Engineer: The target is the Integrator complex subunit 8-like protein of Dictyostelium discoideum, possibly one domain of it: MNKIFGVKIDSQQKKRQQSNKNLTVFNNGRYLIYIGDIHFDRKFHREALRYYLLGCGLETAFYSDPVKTSVTNSKYLTFLSRRIFDCFYFLRAPMQAIVVSQFFGNLNQTCLVSFKIIQEEYYQLDTNYFQYIWELPLLEILLTTFTKQKDLKKIYLINQIISNPIINENNHPDIRKNFIKNTKHNFWKAISSNYLLQ

The starting binder is an antibody Fv, numbered sequentially along each chain: VH: QVQLQESGPGLVRPSQTLSLTCTVSGYSISSRYYWSWVRQPPGRGLEWIGYIYYRGSTYYNPSLKSRVTMLRDTSKNQFSLRLSSVTAADTAVYYCAREYYYFSDAFDIWGQGSLVTVSS VL: DIQMTQSPSSLSASVGDRVTITCRASQSISDYLNWYQQKPGKAPKLLIYAASDLQSGVPSRFSGSGSGTDFTFTISSLQPEDIATYYCQQSYSTPYTFGQGTKVEIK

Backbone model:
Amino acid sequence: MNKIFGVKIDSQQKKRQQSNKNLTVFNNGRYLIYIGDIHFDRKFHREALRYYLLGCGLETAFYSDPVKTSVTNSKYLTFLSRRIFDCFYFLRAPMQAIVVSQFFGNLNQTCLVSFKIIQEEYYQLDTNYFQYIWELPLLEILLTTFTKQKDLKKIYLINQIISNPIINENNHPDIRKNFIKNTKHNFWKAISSNYLLQ
Amino acid sequence: QVQLQESGPGLVRPSQTLSLTCTVSGYSISSRYYWSWVRQPPGRGLEWIGYIYYRGSTYYNPSLKSRVTMLRDTSKNQFSLRLSSVTAADTAVYYCAREYYYFSDAFDIWGQGSLVTVSS
Amino acid sequence: DIQMTQSPSSLSASVGDRVTITCRASQSISDYLNWYQQKPGKAPKLLIYAASDLQSGVPSRFSGSGSGTDFTFTISSLQPEDIATYYCQQSYSTPYTFGQGTKVEIK
């Protein structure tokens, strides 16, 4: 929304970084994101997703060791999260979209858009991605929905996640922060394996 | 639209307990976020005191932990700070602040601050 | 505790000048670095979070960069209303800690 959040995407869309020519076009994450936007505008959501994931990986260093990962600029992930969300939604991957909504940087918006998907798609939600939900309000929405639908398997899986002591609010705040960071990293690895390496 | 307002006595005697309340309007303190106290001695920098999490748990700066208690009253949408055994070094402007925990855990909303002077 | 060191402690510049403030952490804090503006008698106001992300409603002349241990805050064209003390703050590890502040004045 804000022009400032769009500055880096606008820069990729309209400009070649003056000093980003140190690599080929396909090694520059900003150019890959721009190519993703072209595919997205043409409704080629699978191709858009692949370029977004590769570009985001290069810009956020999600394939780097933990030290290099800690130096990533999370701004690209925040900016791109809506585009990646839409790609997953159009590709009939609603659970992946719900996970990505946690990157929006606005918990109210995360809960709003995810609630709508959960109401529409609860029967199709891929349980392999439940482990990547770190927001307790989302877990509560999922649990409530599956309880109303009497889906015992999914209730059990969500309860296993909620009862994880690492999520416990009484823990040292760094424990929760590290859990979230590792969960984000593991999610990017999983979707890169499933969507990028094909 | 979310506003935080500190209230409490402006003067506290040495060895007594400093007590402040933050009243939050426009948002429920039990819905989300971390709710913090930060202080600033006159003409000096900022020191984080601790937080109370929206689900009720607390964490305090280890330098102050032995003297700090934070509580909340969700029916009044308030959270409070108590600092025991105060000295002149505890003279400061005390702020309540909301910690936004996406991306950088920044303090995105602050109260206007309340000066507390510790003097005989 | 992670020590945050700001430089300079004060500066004086003309309207329209580019102003640069640096902040160094005693250990890596990734991009968990925030910048605040504090005008006299007022509470701090968040300008930049996650080292480089501009808070909503903050003018685009403010920017931040860096990661790890070395961070830079820039005002591209100083305005009269930018007279304030600026603080960096790390949110990587509790206790959260602030730099000592940089006072910015107009010549």
């Amino acid at each position: 929304m804000n022009k400032i959040f769009g500055v880096k995407i606008d820069s990729q869309q309209k400009k070649r970084q003056q000093s980003n020519k140190n690599l080929t076009v396909f090694n520059n994450g900003r150019y890959l994101i721009y190519i993703g936007d072209i595919h997205f505008d043409r409704k080629f959501h699978r191709e858009a997703l692949r370029y977004y994931l590769l570009g985001c990986g290069l810009e956020t260093a999600f394939y780097s060791d933990p030290v290099k990962t800690s130096v990533t600029n999370s701004k690209y992930l925040t900016f791109l999260s809506r585009r990646i969300f839409d790609c997953f939604y159009f590709l009939r991957a609603p659970m992946q979209a719900i996970v990505v909504s946690q990157f929006f940087g606005n918990l109210n918006q995360t809960c709003l858009v995810s609630f709508k998907i959960i109401q529409e798609e609860y029967y199709q939600l891929d349980t392999n991605y439940f482990q990547y939900i770190w927001e307790l309000p989302l877990l509560e929405i999922l649990l409530t929905t599956f309880t109303k639908q009497k889906d015992l398997k999914k209730i059990y899986l969500i309860n296993q996640i909620i009862s994880n002591p690492i999520i416990n609010e009484n823990n040292h705040p760094d424990i929760r922060k590290n859990f979230i960071k590792n969960t984000k990293h593991n999610f990017w690895k999983a979707i890169s394996s499933n969507y990028l390496l094909q | 639209q979310v506003q935080l307002q500190e209230s409490g006595p402006g003067l506290v005697r040495p060895s007594q307990t400093l007590s402040l309340t933050c009243t939050v309007s426009g948002y429920s303190i039990s819905s989300r976020y971390y709710w913090s106290w930060v202080r600033q001695p006159p003409g000096r920098g900022l020191e984080w005191i601790g937080y109370i999490y929206y689900r009720g748990s607390t964490y305090y700066n280890p330098s102050l932990k032995s003297r700090v208690t934070m509580l909340r009253d969700t029916s009044k949408n308030q959270f409070s700070l108590r600092l025991s055994s105060v000295t002149a070094a505890d003279t400061a402007v005390y702020y309540c602040a909301r910690e936004y925990y996406y991306f950088s855990d920044a303090f995105d909303i602050w109260g206007q601050g309340s000066l507390v002077t510790v003097s005989s | 505790d992670i020590q945050m060191t700001q430089s300079p402690s004060s500066l004086s510049a003309s309207v329209g000048d580019r102003v640069t403030i640096t902040c160094r952490a005693s250990q890596s804090i990734s991009d968990y670095l925030n910048w605040y503006q504090q005008k006299p008698g007022k509470a701090p106001k968040l300008l930049i979070y996650a080292a480089s992300d501009l808070q909503s409603g903050v003018p685009s002349r403010f920017s931040g960069s860096g990661s790890g241990t070395d961070f830079t805050f820039t005002i591209s064209s100083l305005q009269p209303e930018d007279i304030a003390t600026y603080y960096c703050q790390q949110s990587y590890s509790t206790p959260y800690t602030f730099g000592q502040g940089t006072k910015v004045e107009i010549k």

How does it sit?

Analyst: It has no reliable placement on the target. All structures here are modelled, and all binding outcomes are predicted from them rather than measured.

Engineer: What do light L54V in CDR-L2 and light T94E in CDR-L3 do?

Analyst: The design ranks just as poorly. A smaller hydrophobic side chain and an added acid leave the placement unresolved, so the start remains the current lead.

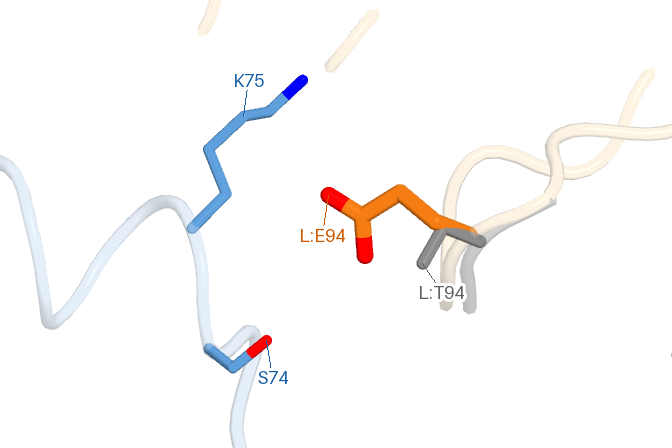
Light T94E near target S74 and K75, with the old binder overlaid on the new pose, the old side chain gray, the new orange and target residues blue. In every panel, a dashed line is a polar contact in that particular model; the description keeps to bonds found in a majority of the models.

Engineer: And heavy Y101D in CDR-H3 with light S28D in CDR-L1?

Analyst: Computed binding goes up sharply, making this the current lead. The antibody now has a defined pose, where heavy D101 grazes target K177 and light D28 makes no lasting contact. An acid plausibly suits that basic neighborhood better than a bulky ring, though this step doesn't separate the substitutions.

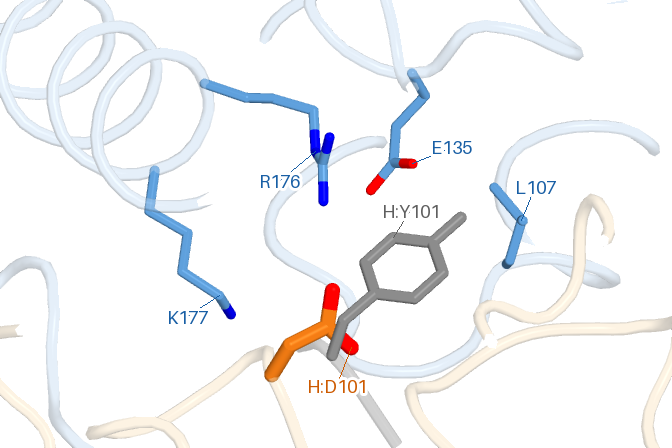
Heavy Y101D with target L107, E135, R176 and K177.

Engineer: What about heavy S57N in CDR-H2, heavy F103W in CDR-H3 and light D28S?

Analyst: That ranks lower and is dropped. Heavy N57 keeps serine's hydrogen bond to the target E169 backbone, but heavy Y53 stops resting against E169. The larger ring at heavy 103 shifts from target N73 and S74 to T72, N73 and G105. Light 28 stays unengaged, while light D31 gains target V67 and K68. The rearrangement may cost more than it adds.

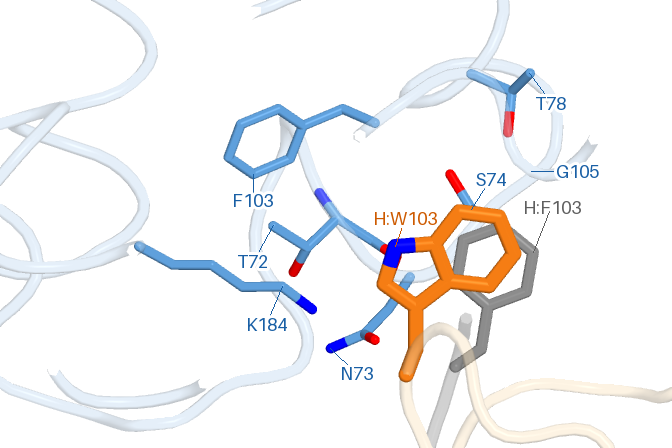
Heavy F103W among target T72, N73, S74 and G105.

Engineer: How about heavy Y53E and S104T with light Y32Q and D53L?

Analyst: The calculation strongly disfavors them, and the pose becomes uncertain. In the current lead, heavy Y53 lies against target E169 and light Y32 against target K181. Losing both rings, and putting an acid near E169, could explain it. Light D53 only skims the target and heavy S104 has no stable contact, but their substitutions may contribute too.

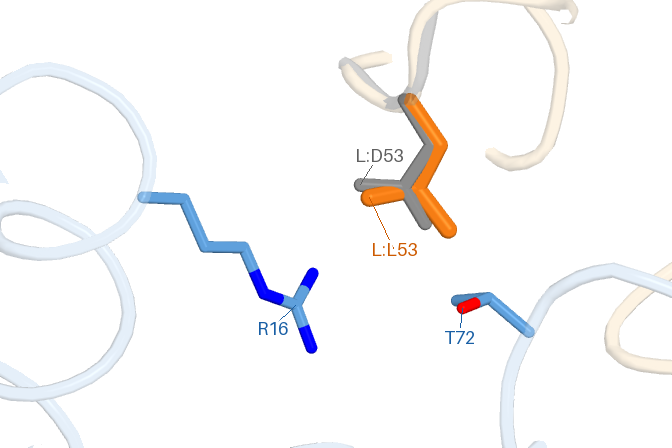
Light D53L with target R16 and T72, the old binder overlaid on the new pose.

Engineer: Suppose heavy F103W and light D28S come with heavy S30R in CDR-H1?

Analyst: Computed binding is about level, so the current lead stays. Neither heavy R30 nor light S28 engages the target. Heavy W103 keeps target N73 and S74 and adds K75 and T78, without evident benefit. This hints that heavy S57N contributed to the earlier drop.

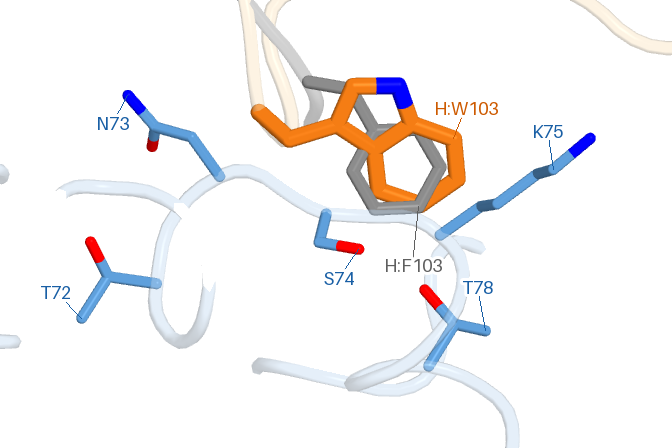
Heavy F103W beside target N73, S74, K75 and T78.

Engineer: What happens with heavy Y54W and F103Y plus light D28S and Y92W?

Analyst: This design is predicted to bind better, and all four carry forward. Heavy Y103 adds target K75 to phenylalanine's contacts. In CDR-L3, light W92 lies against target K181 and hydrogen-bonds to it through its own backbone, where tyrosine only brushed it. Rings can cover a lysine's hydrocarbon stem, so either may help. Heavy 54, in CDR-H2, gives up target L107, which heavy Y102 picks up.

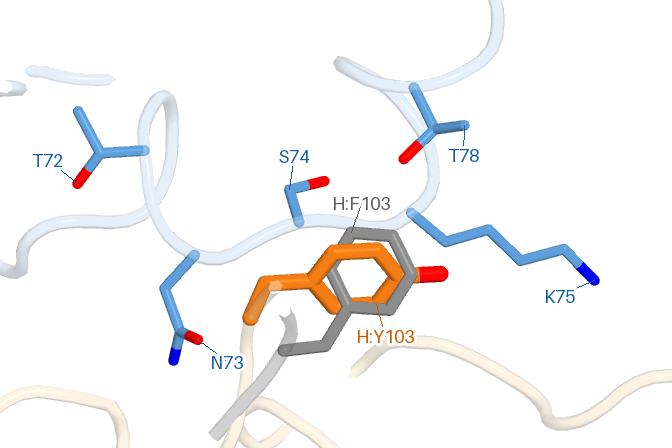
Heavy F103Y beside target N73, S74 and K75.

Engineer: How does a step with heavy S31Y, heavy W54Y and light D53N fare?

Analyst: The modelled interaction gets weaker, so none is kept. Light D53, in CDR-L2, hydrogen-bonds to target S74 and the K75 backbone, whereas asparagine here only skims that stretch. Both new tyrosines make just glancing contacts around target L107. Bonds from CDR-H3 also rearrange, so the cause is unclear.

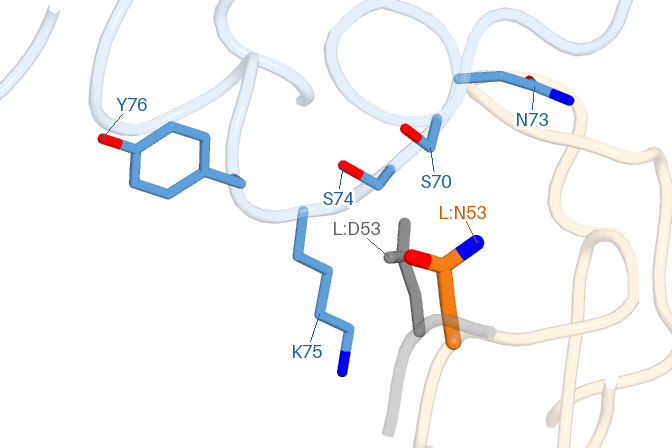
Light D53N near target S70, N73, S74 and K75.

Engineer: And heavy W54Y alone?

Analyst: It ranks about the same, and tryptophan stays. Tyrosine brushes target L107 and P137, where tryptophan has no consistent contact. Either ring seems acceptable, which suggests that other substitutions drove the previous two outcomes.

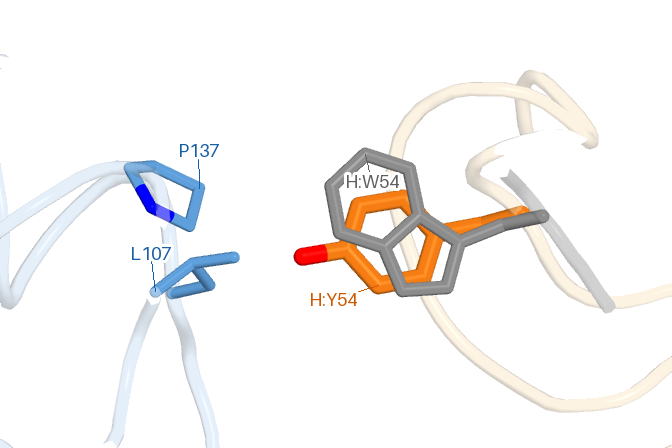
Heavy W54Y with target L107 and P137.

Engineer: What does heavy S104A in CDR-H3 do?

Analyst: Computed binding goes up slightly, and this becomes the current lead. Alanine keeps the hydrogen bond to target N73, which uses the binder's backbone and needs no hydroxyl. Heavy R32 loses target L107 and heavy Y100 its bond to target G105, so the contacts don't explain the gain.

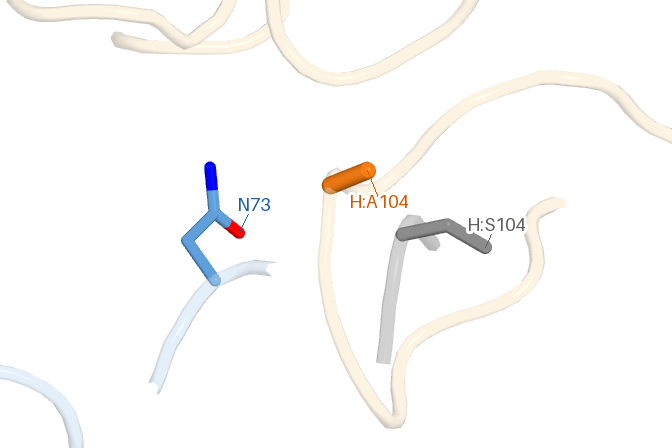
Heavy S104A beside target N73.

Engineer: What of heavy W54Y and A104S with light A50D in CDR-L2?

Analyst: That is predicted to bind far worse and is set aside. Light A50 sits against target N73, but aspartate hardly reaches it, and heavy 104 loses its backbone bond there. Heavy 54 moves from target P137, which it contacts in the current lead, to L107. Since the heavy-chain exchanges matter little individually, the likeliest problem is a charge in a snug spot.

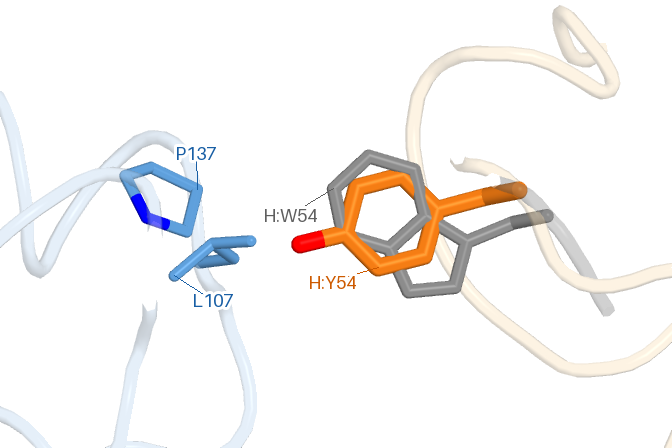
Heavy W54Y near target L107 and P137.

Engineer: And heavy W54Y and A104G with light A50Y?

Analyst: This ranks slightly lower, leaving the current lead in place. Heavy Y54 keeps target P137, and light Y50 keeps target N73 while bonding to the S70 backbone. However, heavy G104, light D31 and light Y32 lose interactions with N73, and light W92 loses its bond to target K181. The new ring may crowd its neighbors, or glycine may loosen CDR-H3.

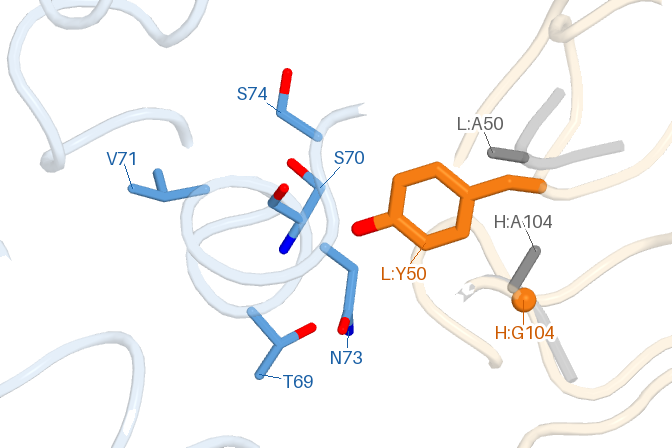
Light A50Y and heavy A104G around target S70, N73 and S74.

Engineer: What follows from heavy E99Q in CDR-H3 and light Y32Q in CDR-L1?

Analyst: The modelled interaction gets much weaker, with no dependable pose, and both are discarded. Heavy E99 forms a salt bridge with target K177 that neutral glutamine cannot, and light Y32 offers target N73 and K181 a broad ring. Either loss could matter, though both steps containing light Y32Q lose the pose.

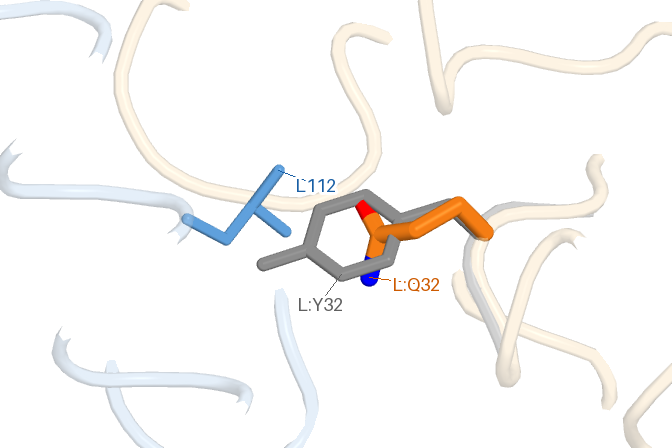
Light Y32Q with target L112, the old binder overlaid on the new pose.

Engineer: How about heavy W54Y and A104S with light S30T in CDR-L1?

Analyst: The calculation has no real preference, so nothing carries forward. Light T30 loses serine's hydrogen bond to the target V67 backbone, which appears dispensable. Heavy S104 keeps its bond to target N73. That the heavy pair is tolerated here strengthens the case against light A50D.

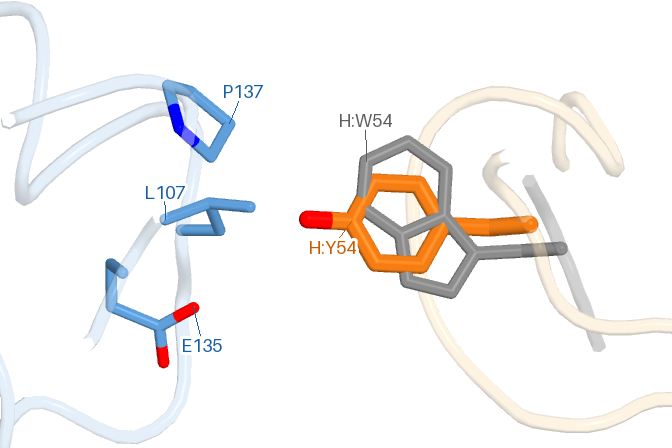
Heavy W54Y with target L107, E135 and P137.

Engineer: And heavy W54Y and A104S with light D53N?

Analyst: Computed binding hardly moves, and the current lead holds. In that lead, light D53 only grazes the target, while asparagine hydrogen-bonds to target S74. Heavy Y100 regains its bond to target G105, but heavy Y53 loses target R176. The charge at light 53 thus seems optional, and the earlier drop with D53N may reflect heavy S31Y or that combination.

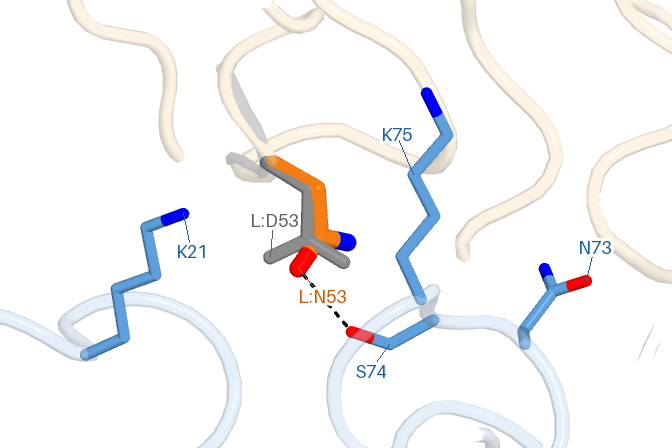
Light D53N near target K21, N73, S74 and K75.

Engineer: Which design ranks highest overall?

Analyst: The one carrying heavy Y54W, Y101D, F103Y and S104A with light Y92W. It has a confidently modelled interface and is predicted to bind far better than the start: VH: QVQLQESGPGLVRPSQTLSLTCTVSGYSISSRYYWSWVRQPPGRGLEWIGYIYWRGSTYYNPSLKSRVTMLRDTSKNQFSLRLSSVTAADTAVYYCAREYDYYADAFDIWGQGSLVTVSS VL: DIQMTQSPSSLSASVGDRVTITCRASQSISDYLNWYQQKPGKAPKLLIYAASDLQSGVPSRFSGSGSGTDFTFTISSLQPEDIATYYCQQSWSTPYTFGQGTKVEIK

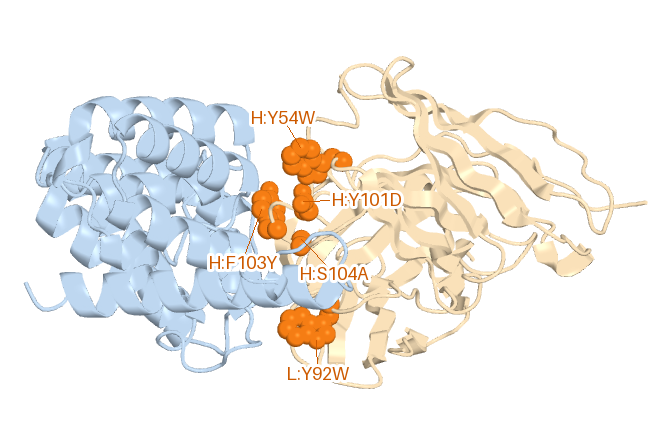
The whole complex, with the target pale blue, the binder pale orange and side chains that differ from the start as orange spheres.

Engineer: What does this target want from a binder?

Analyst: The predictions favor an acidic CDR-H3 around target K177, with heavy E99 and D105 forming salt bridges and heavy D101 nearby. The pose survives the return of light 28 to serine, which points to D101 as the useful half of that early pair.

They also favor aromatic rings against lysines: light Y32 and W92 at target K181, and heavy Y103 at target K75. Around target N73, they favor small, neutral alanines at light 50 and, slightly, heavy 104.

Heavy R32 and R55 pair with target E135 and E169, heavy Y34, Y51, Y53 and Y59 cover target H172, P173 and R176, and light S93 and T94 hydrogen-bond to target D174, though no step isolates their contributions. Heavy 54 accepts tyrosine or tryptophan.

The calculation most disfavors combinations that neutralize heavy E99, strip the rings from light Y32 or heavy Y53, or put an acid at light 50.